# Side-chain swaps in a minibinder against a sigma-70 region 2 domain protein

The starting design was an 88-residue helical minibinder that lay against its target mainly through helices 3 and 4 and the loop between them. The target was an RNA polymerase sigma-70 region 2 domain-containing protein from the Parcubacteria group. All structures and binding effects here were computed, not measured in a lab.

Target sequence: MLGKRFEKELEMIENALQDEQSKDEFKEYLKPLVEAIAEAYYKNKKARRVSKKKLIEAGWAHFDFALKKYKERAELMMERKNELFYFSTYFTWFIRQGIVEYLKSLDKK

Starting binder: MPLSPEEQKYYEILEKLIKLAAKANTEEAREEAYKVGEKIVKEFKKEGVKEKTMFSLHSRAFDKYARNSPNWLFVIVLFAKMDAELLN

Computed backbone of the complex, before any changes:
Amino acid sequence: MLGKRFEKELEMIENALQDEQSKDEFKEYLKPLVEAIAEAYYKNKKARRVSKKKLIEAGWAHFDFALKKYKERAELMMERKNELFYFSTYFTWFIRQGIVEYLKSLDKK
Amino acid sequence: MPLSPEEQKYYEILEKLIKLAAKANTEEAREEAYKVGEKIVKEFKKEGVKEKTMFSLHSRAFDKYARNSPNWLFVIVLFAKMDAELLN
């Protein structure tokens, strides 16, 4: 059953939407996730054309958008009760999208 | 849409992998999960399972078996490694 992790993340999201200090703290909470995903891409030979730092930066590209969209979806999830999922899970798709978009942009030259 | 025979076979193996990964608490168990994940992505890509289908099945298996596991971060990292393998 979902519980403490979901409630913790939802509280952090509400705070992050209200002030920059809380937003920075939430980013620190998520940092291991972004770094882990970027590291997985960095070990792929195609992605090694760029620094791991660039992949991490790309992983954050959609953070503000993901935060707002999750808020909207969380309200619907609370109404439906059984469709709960974590922001950190939701955010992984945006981390991936940011990295893939960056890598593809390198091929447009 | 119903899964093709190849897609169904991939998903059955993926389910077993995700269940094991959700319980993995040793370096050996984690390394085995990484090896299996890389292997099945490579094999089923050759069998014609599309990248977007694999992404969808990864999400489905995660939601069903791992999203509430205390080991969720490892499973996400496993997924990231499998997704990155598709770039090859």

Binder helix 3 rested on target T89, W93 and R96, and the following loop reached target R5 and L84 to Y86. Helix 4 ran along target L33, I37, A40, Y41 and N44. Each step applied one or more swaps to the parent, meaning the best design so far. Swaps always name binder residues.

## Step 1: A80I+D83F

Both sites were in binder helix 4, where A80 sat against target I37 and D83 only grazed target Y41 and R96. The pair was predicted to weaken binding. No reliable pose emerged. Two larger side chains may have crowded the helix off the target, though neither swap was isolated.

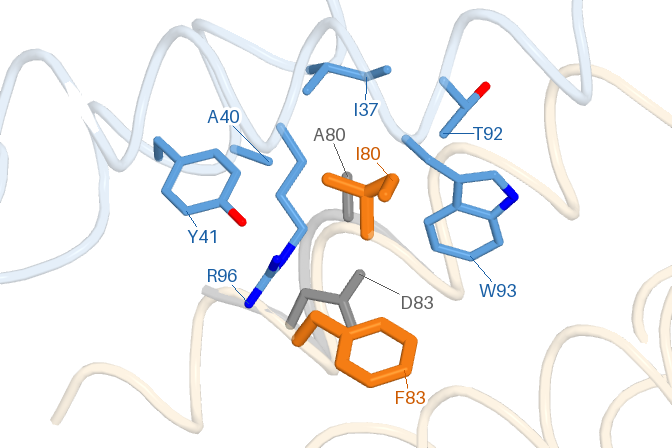
A80I+D83F near target I37, Y41 and R96, with old side chains in gray, new ones in orange and target residues in blue. Throughout, dashed lines are the polar contacts of just the one model drawn; the text goes by what most predictions agree on, which may be fewer bonds.

## Step 2: N88Q

The binder's terminal N88 hydrogen-bonded to target N44. With glutamine there, predicted affinity stayed about level, so the parent was kept. The longer amide leaned on target K46 and hydrogen-bonded to it, apparently trading one polar partner for another.

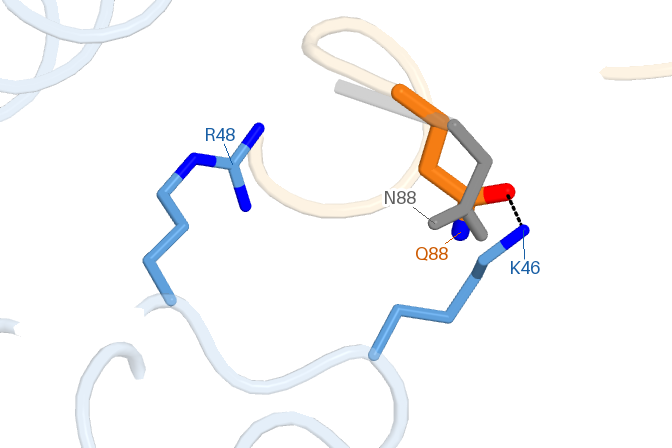
N88Q with target K46 and R48, the old binder overlaid on the new pose.

## Step 3: N88D

This swap replaced the binder amide that bonded to target N44 with a similarly sized acid. The variant ranked about the same and was set aside. D88 rested against target K46 without a salt bridge, suggesting that the added charge earned little.

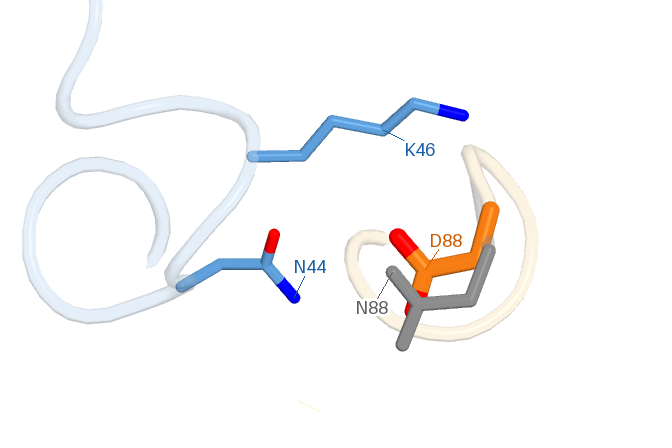
N88D with target N44 and K46, the old binder overlaid on the new pose.

## Step 4: R67N+I76G+L87S

Binder loop residue R67 touched target F85 and hydrogen-bonded to target R5 and L84. In helix 4, I76 contacted target L33, I37 and T92, while L87 met target Y41. Computed binding went down, and the pose was uncertain. Shortening all three side chains probably removed too much contact at once, but the blame could not be divided.

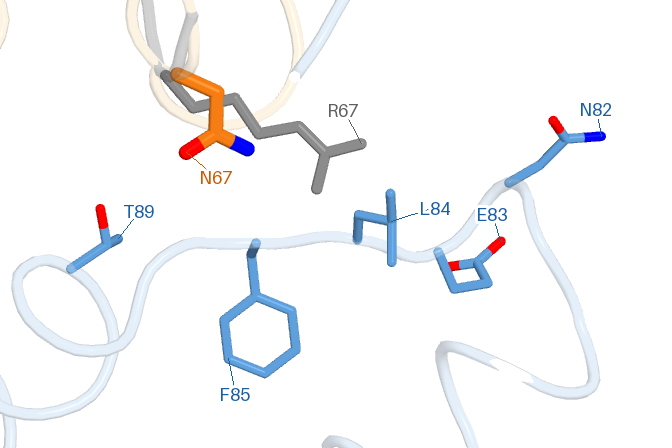
R67N near target L84, F85 and T89, the variant overlaid on the earlier pose.

## Step 5: F55V

F55, in binder helix 3, lay against target R96. Valine left computed binding essentially unchanged and was not adopted. It touched target W93 instead, so the aromatic ring seemed dispensable.

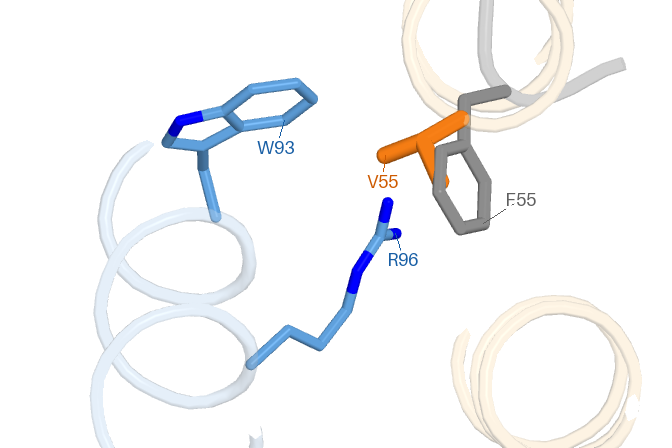
F55V beside target W93 and R96.

## Step 6: E43R

E43, in binder helix 2, had no consistent target contact. Reversing its charge was expected neither to help nor to hurt, and the parent stayed. The arginine also found no partner, which likely explained the indifference.

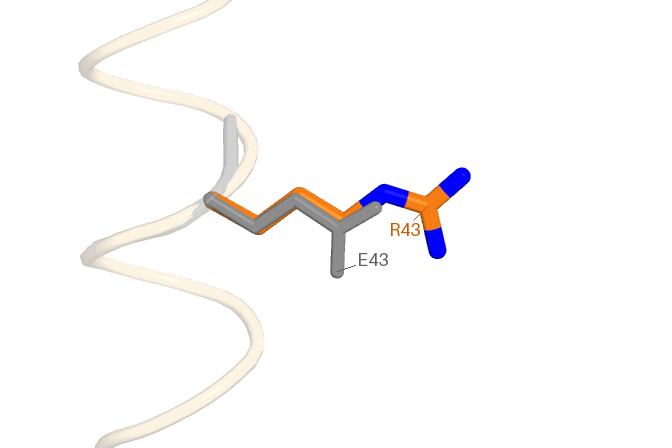
E43R, the old binder overlaid on the new pose, with no target residue close enough to draw.

## Step 7: F55Q

Here a polar side chain replaced the binder ring lying on target R96. Predicted affinity hardly moved, and the swap was dropped. Q55 only brushed target R96 and Q97, another sign that this position contributed little in this parent.

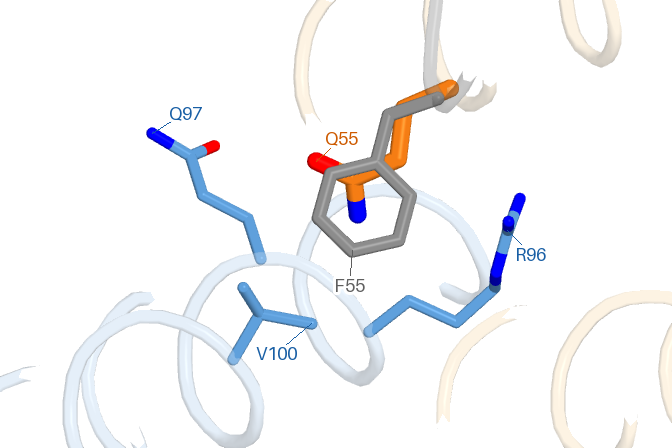
F55Q near target R96, Q97 and V100, the old binder overlaid on the new pose.

## Step 8: F55I+F62E

Both rings belonged to binder helix 3, with F55 on target R96 and F62 on target T89. The variant ranked worse and had no dependable pose. Since position 55 had tolerated other swaps, F62E was the likelier cause.

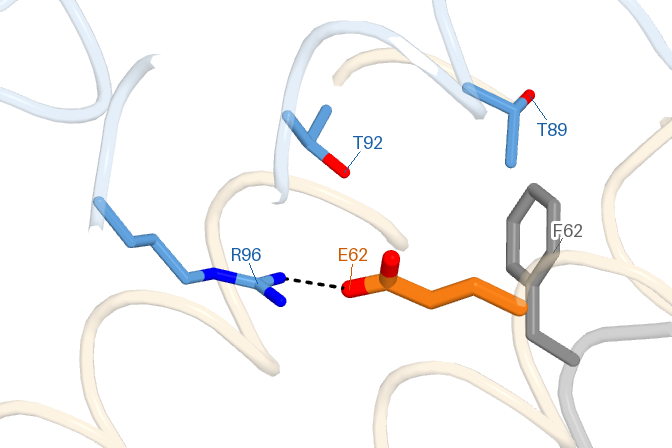
F62E near target T89, T92 and R96.

## Step 9: F62E

This time only the binder ring touching target T89 was replaced. Predicted affinity decreased, again without a trustworthy pose, so F62E alone was enough to do harm. Glutamate is costly to shield from water and probably made a poor substitute for a broad nonpolar surface.

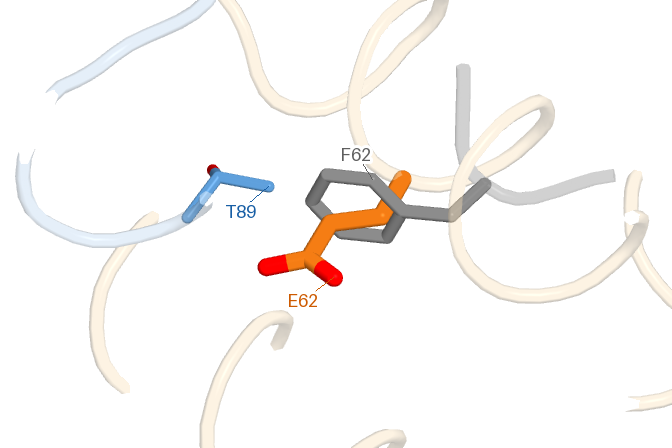
F62E beside target T89.

## Step 10: E51D+F62S+R67L

E51, in binder helix 3, had no regular partner. F62 touched target T89, and R67 engaged target R5, L84 and F85. Together the swaps were expected to hurt, and no clear binding mode was found. That fitted a need for the ring at binder position 62, although the other swaps could have contributed.

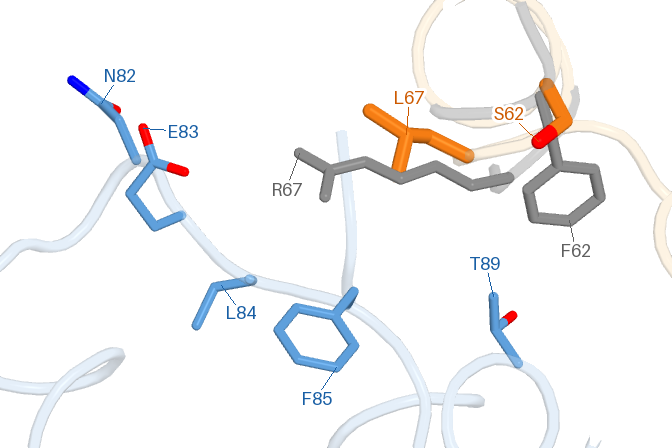
R67L+F62S near target L84, F85 and T89, the variant overlaid on the earlier pose.

## Step 11: A80G+L87A

Along binder helix 4, A80 met target I37 and L87 met target Y41. Trimming both was predicted to weaken binding. The pose was unresolved, but lost nonpolar contact and a helix loosened by glycine were both plausible causes.

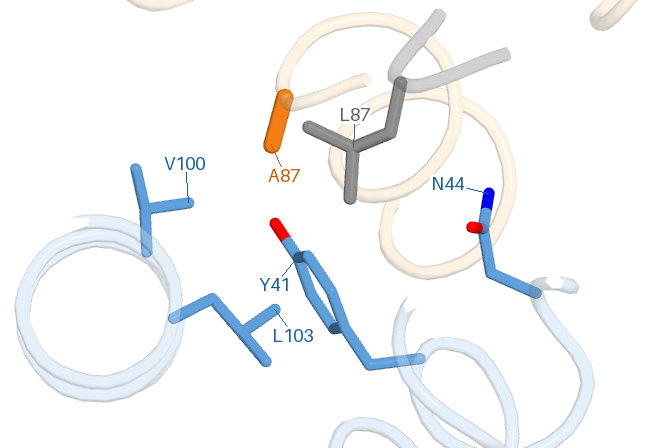
L87A among target Y41, N44, V100 and L103.

## Step 12: D83L

Binder D83 made only light contact with target Y41 and R96. With leucine, computed binding went down and the complex could not be placed reliably. As with the phenylalanine in step 1, a bulky nonpolar group may have fitted badly between these target residues.

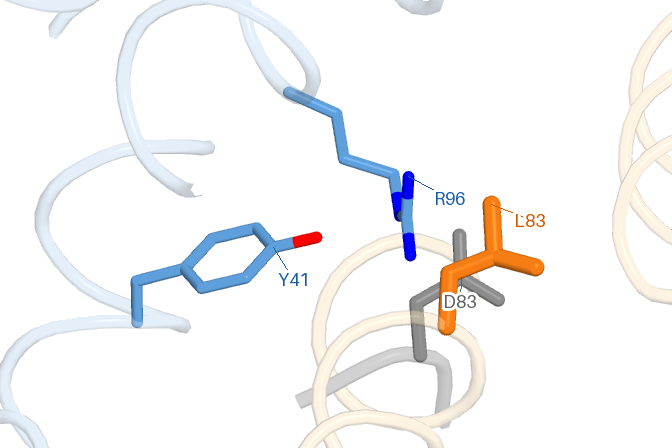
D83L beside target Y41 and R96.

## Step 13: S59R

S59, in binder helix 3, touched target W93. Arginine was predicted to strengthen binding, and this variant became the parent. R59 contacted the same tryptophan, and its long, flat-tipped, positive side chain may have suited the aromatic ring better. Elsewhere, binder L87 moved from target Y41 to V100, so a shift in pose could also have mattered.

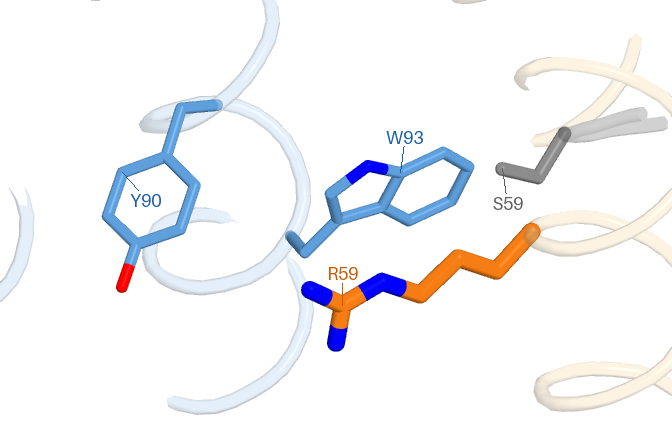
S59R beside target Y90 and W93.

## Step 14: D83P

In this parent, binder D83 leaned on target Y41 and formed a salt bridge with target R96. Predicted affinity decreased sharply with proline, and no credible pose remained. Proline cannot donate a backbone hydrogen bond, so it probably distorted helix 4 at the interface.

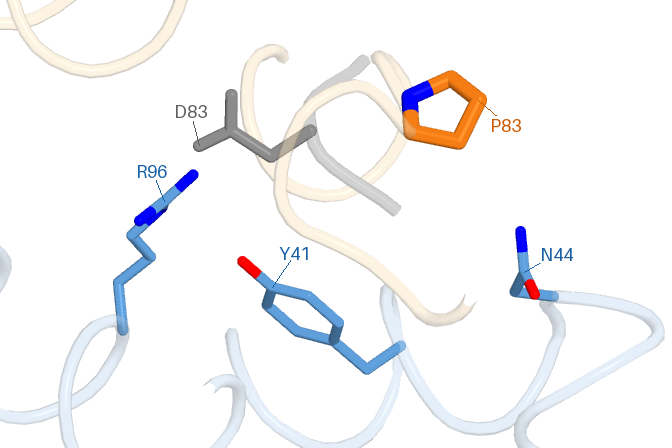
D83P near target Y41, N44 and R96, the variant overlaid on the earlier pose.

## Step 15: H58Q+V77K

H58, in binder helix 3, skimmed target W93, while V77, in helix 4, skimmed target A36 and A40. The pair ranked better and was carried forward. Q58 hydrogen-bonded to target R96, K77 lay against target A40, and binder F55 gained contact with target V100. An amide can accept a hydrogen bond from arginine, and lysine has a long nonpolar stem, so either swap could have supplied the gain.

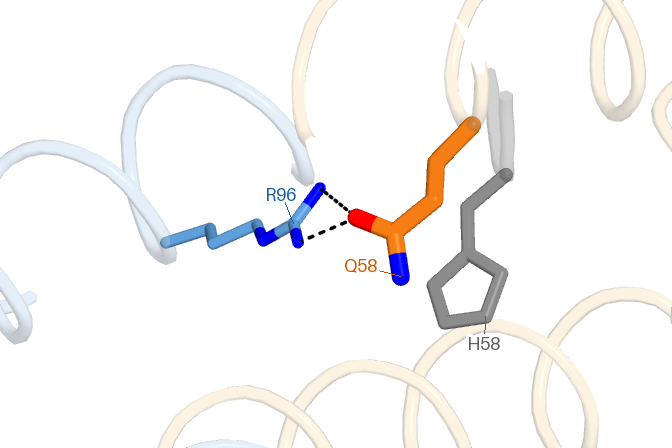
H58Q beside target R96.

## Step 16: L73V

By now L73, in binder helix 4, only brushed target L33 and I37. Shortening it was expected to hurt, so leucine stayed. V73 had no lasting target contact. Even light coverage of this nonpolar patch may have counted, and valine also favors helices less than leucine does.

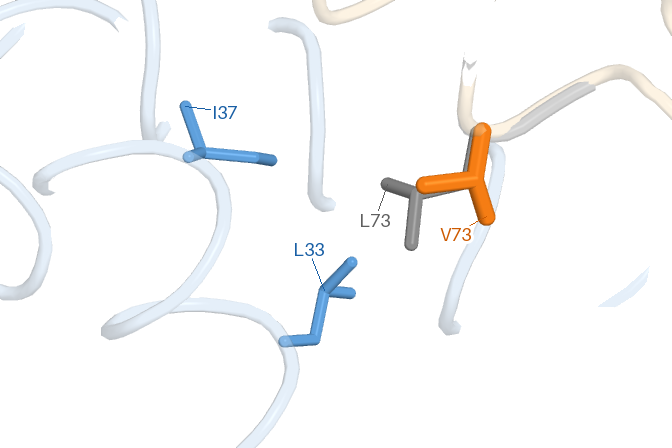
L73V near target L33 and I37.

## Step 17: I76S

I76, one turn further along binder helix 4, pressed on target I37 and T92. With serine, computed binding went up, giving a new parent. S76 scarcely reached either residue, so the contacts did not explain the gain. A smaller side chain may have let the helix settle, though glycine here had been part of the lower-ranked combination in step 4.

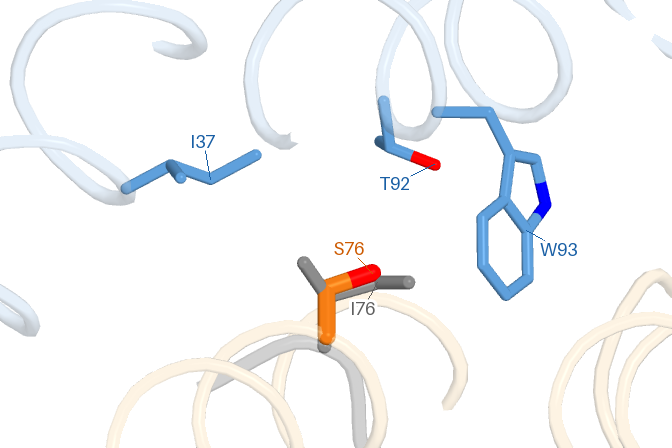
I76S near target I37, T92 and W93.

## Step 18: F79L+D83G+N88Q

In binder helix 4, F79 lay on target W93 and R96. D83 touched target Y41 and V100, with a hydrogen bond to the tyrosine and a salt bridge to target R96. Terminal N88 rested on target K46. Predicted affinity increased, and all three swaps were kept.

L79 stayed on target W93 and hydrogen-bonded through its backbone to target R96. G83 made only faint contact, while Q88 touched target N44 and K46 and bonded to the backbone of the former. Binder F55 and Q58 also gained contact with target W93. The salt bridge was evidently dispensable here, and smaller side chains may have allowed a closer fit. No single swap could be credited, and N88Q alone had been neutral in an earlier parent.

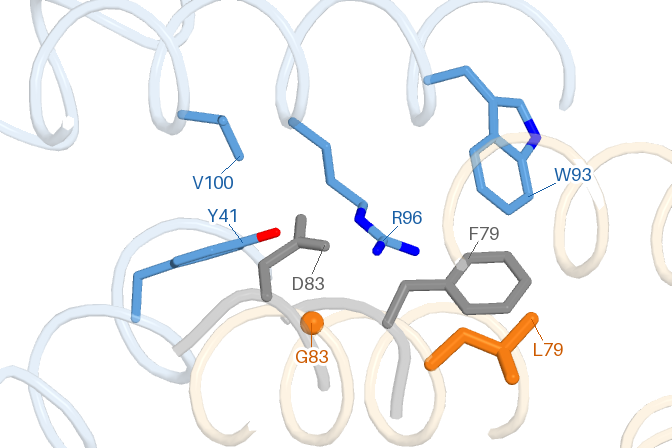
F79L+D83G among target Y41, W93, R96 and V100.

## Step 19: A84F

A84, in binder helix 4, nestled against target Y41 and N44. The phenylalanine variant ranked far worse and was rejected. F84 kept both partners and added target K46 and A47, but binder E51, Q58 and R67 lost contacts with target V100, W93 and T89, respectively. The ring may have levered the binder away from its other supports, outweighing the local gain.

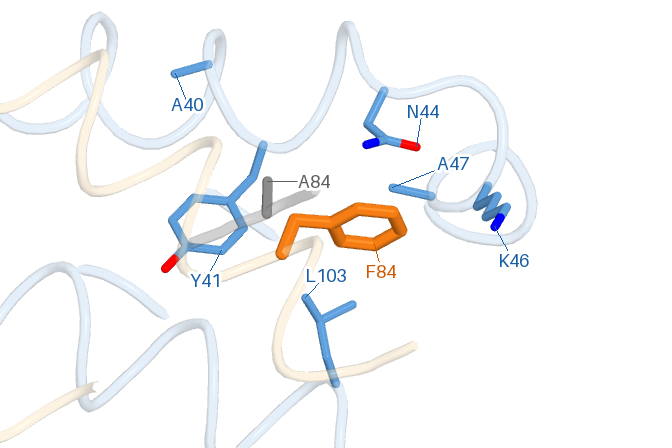
A84F among target Y41, N44, K46 and A47.

## The best design

The step 18 variant was best overall, carrying H58Q+S59R+I76S+V77K+F79L+D83G+N88Q. It ranked far better than the start and had a confidently predicted interface.

Final binder: MPLSPEEQKYYEILEKLIKLAAKANTEEAREEAYKVGEKIVKEFKKEGVKEKTMFSLQRRAFDKYARNSPNWLFVSKLLAKMGAELLQ

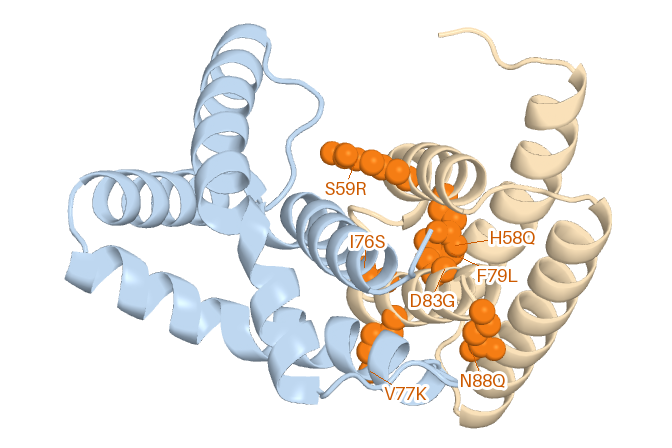
The final complex, with the target in pale blue, the binder in pale orange and side chains that differ from the start as orange spheres.

## What the predictions favor against this target

The modelled interface centered on target W93 and R96. The predictions favored surrounding that tryptophan with binder F55, Q58, R59, F62 and L79, while the Q58 side chain and L79 backbone hydrogen-bonded to the arginine. Arginine at binder position 59 and a ring at 62 had the most direct support, whereas 55 was tolerant in the starting design.

Along helix 4, the favored pattern was leucine at 73 and small residues at 76, 80, 83 and 84, facing the target surface around I37, Y41 and N44. The evidence for alanine at 80 and glycine at 83 came only from combined swaps.

At the edges, binder R67 and W72 covered target F85, T89 and L33, and K77 met target A36. Binder L87 touched target V100, and E51 formed a salt bridge with target K104. None of these was tested alone. The terminal position accepted several polar side chains near target N44 and K46.

The predictions argued against glutamate or loss of the ring at binder position 62, valine at 73, bulky nonpolar residues at 83 or 84, and proline at 83. Overall, they favored generous coverage of target W93 and a low-profile helix 4.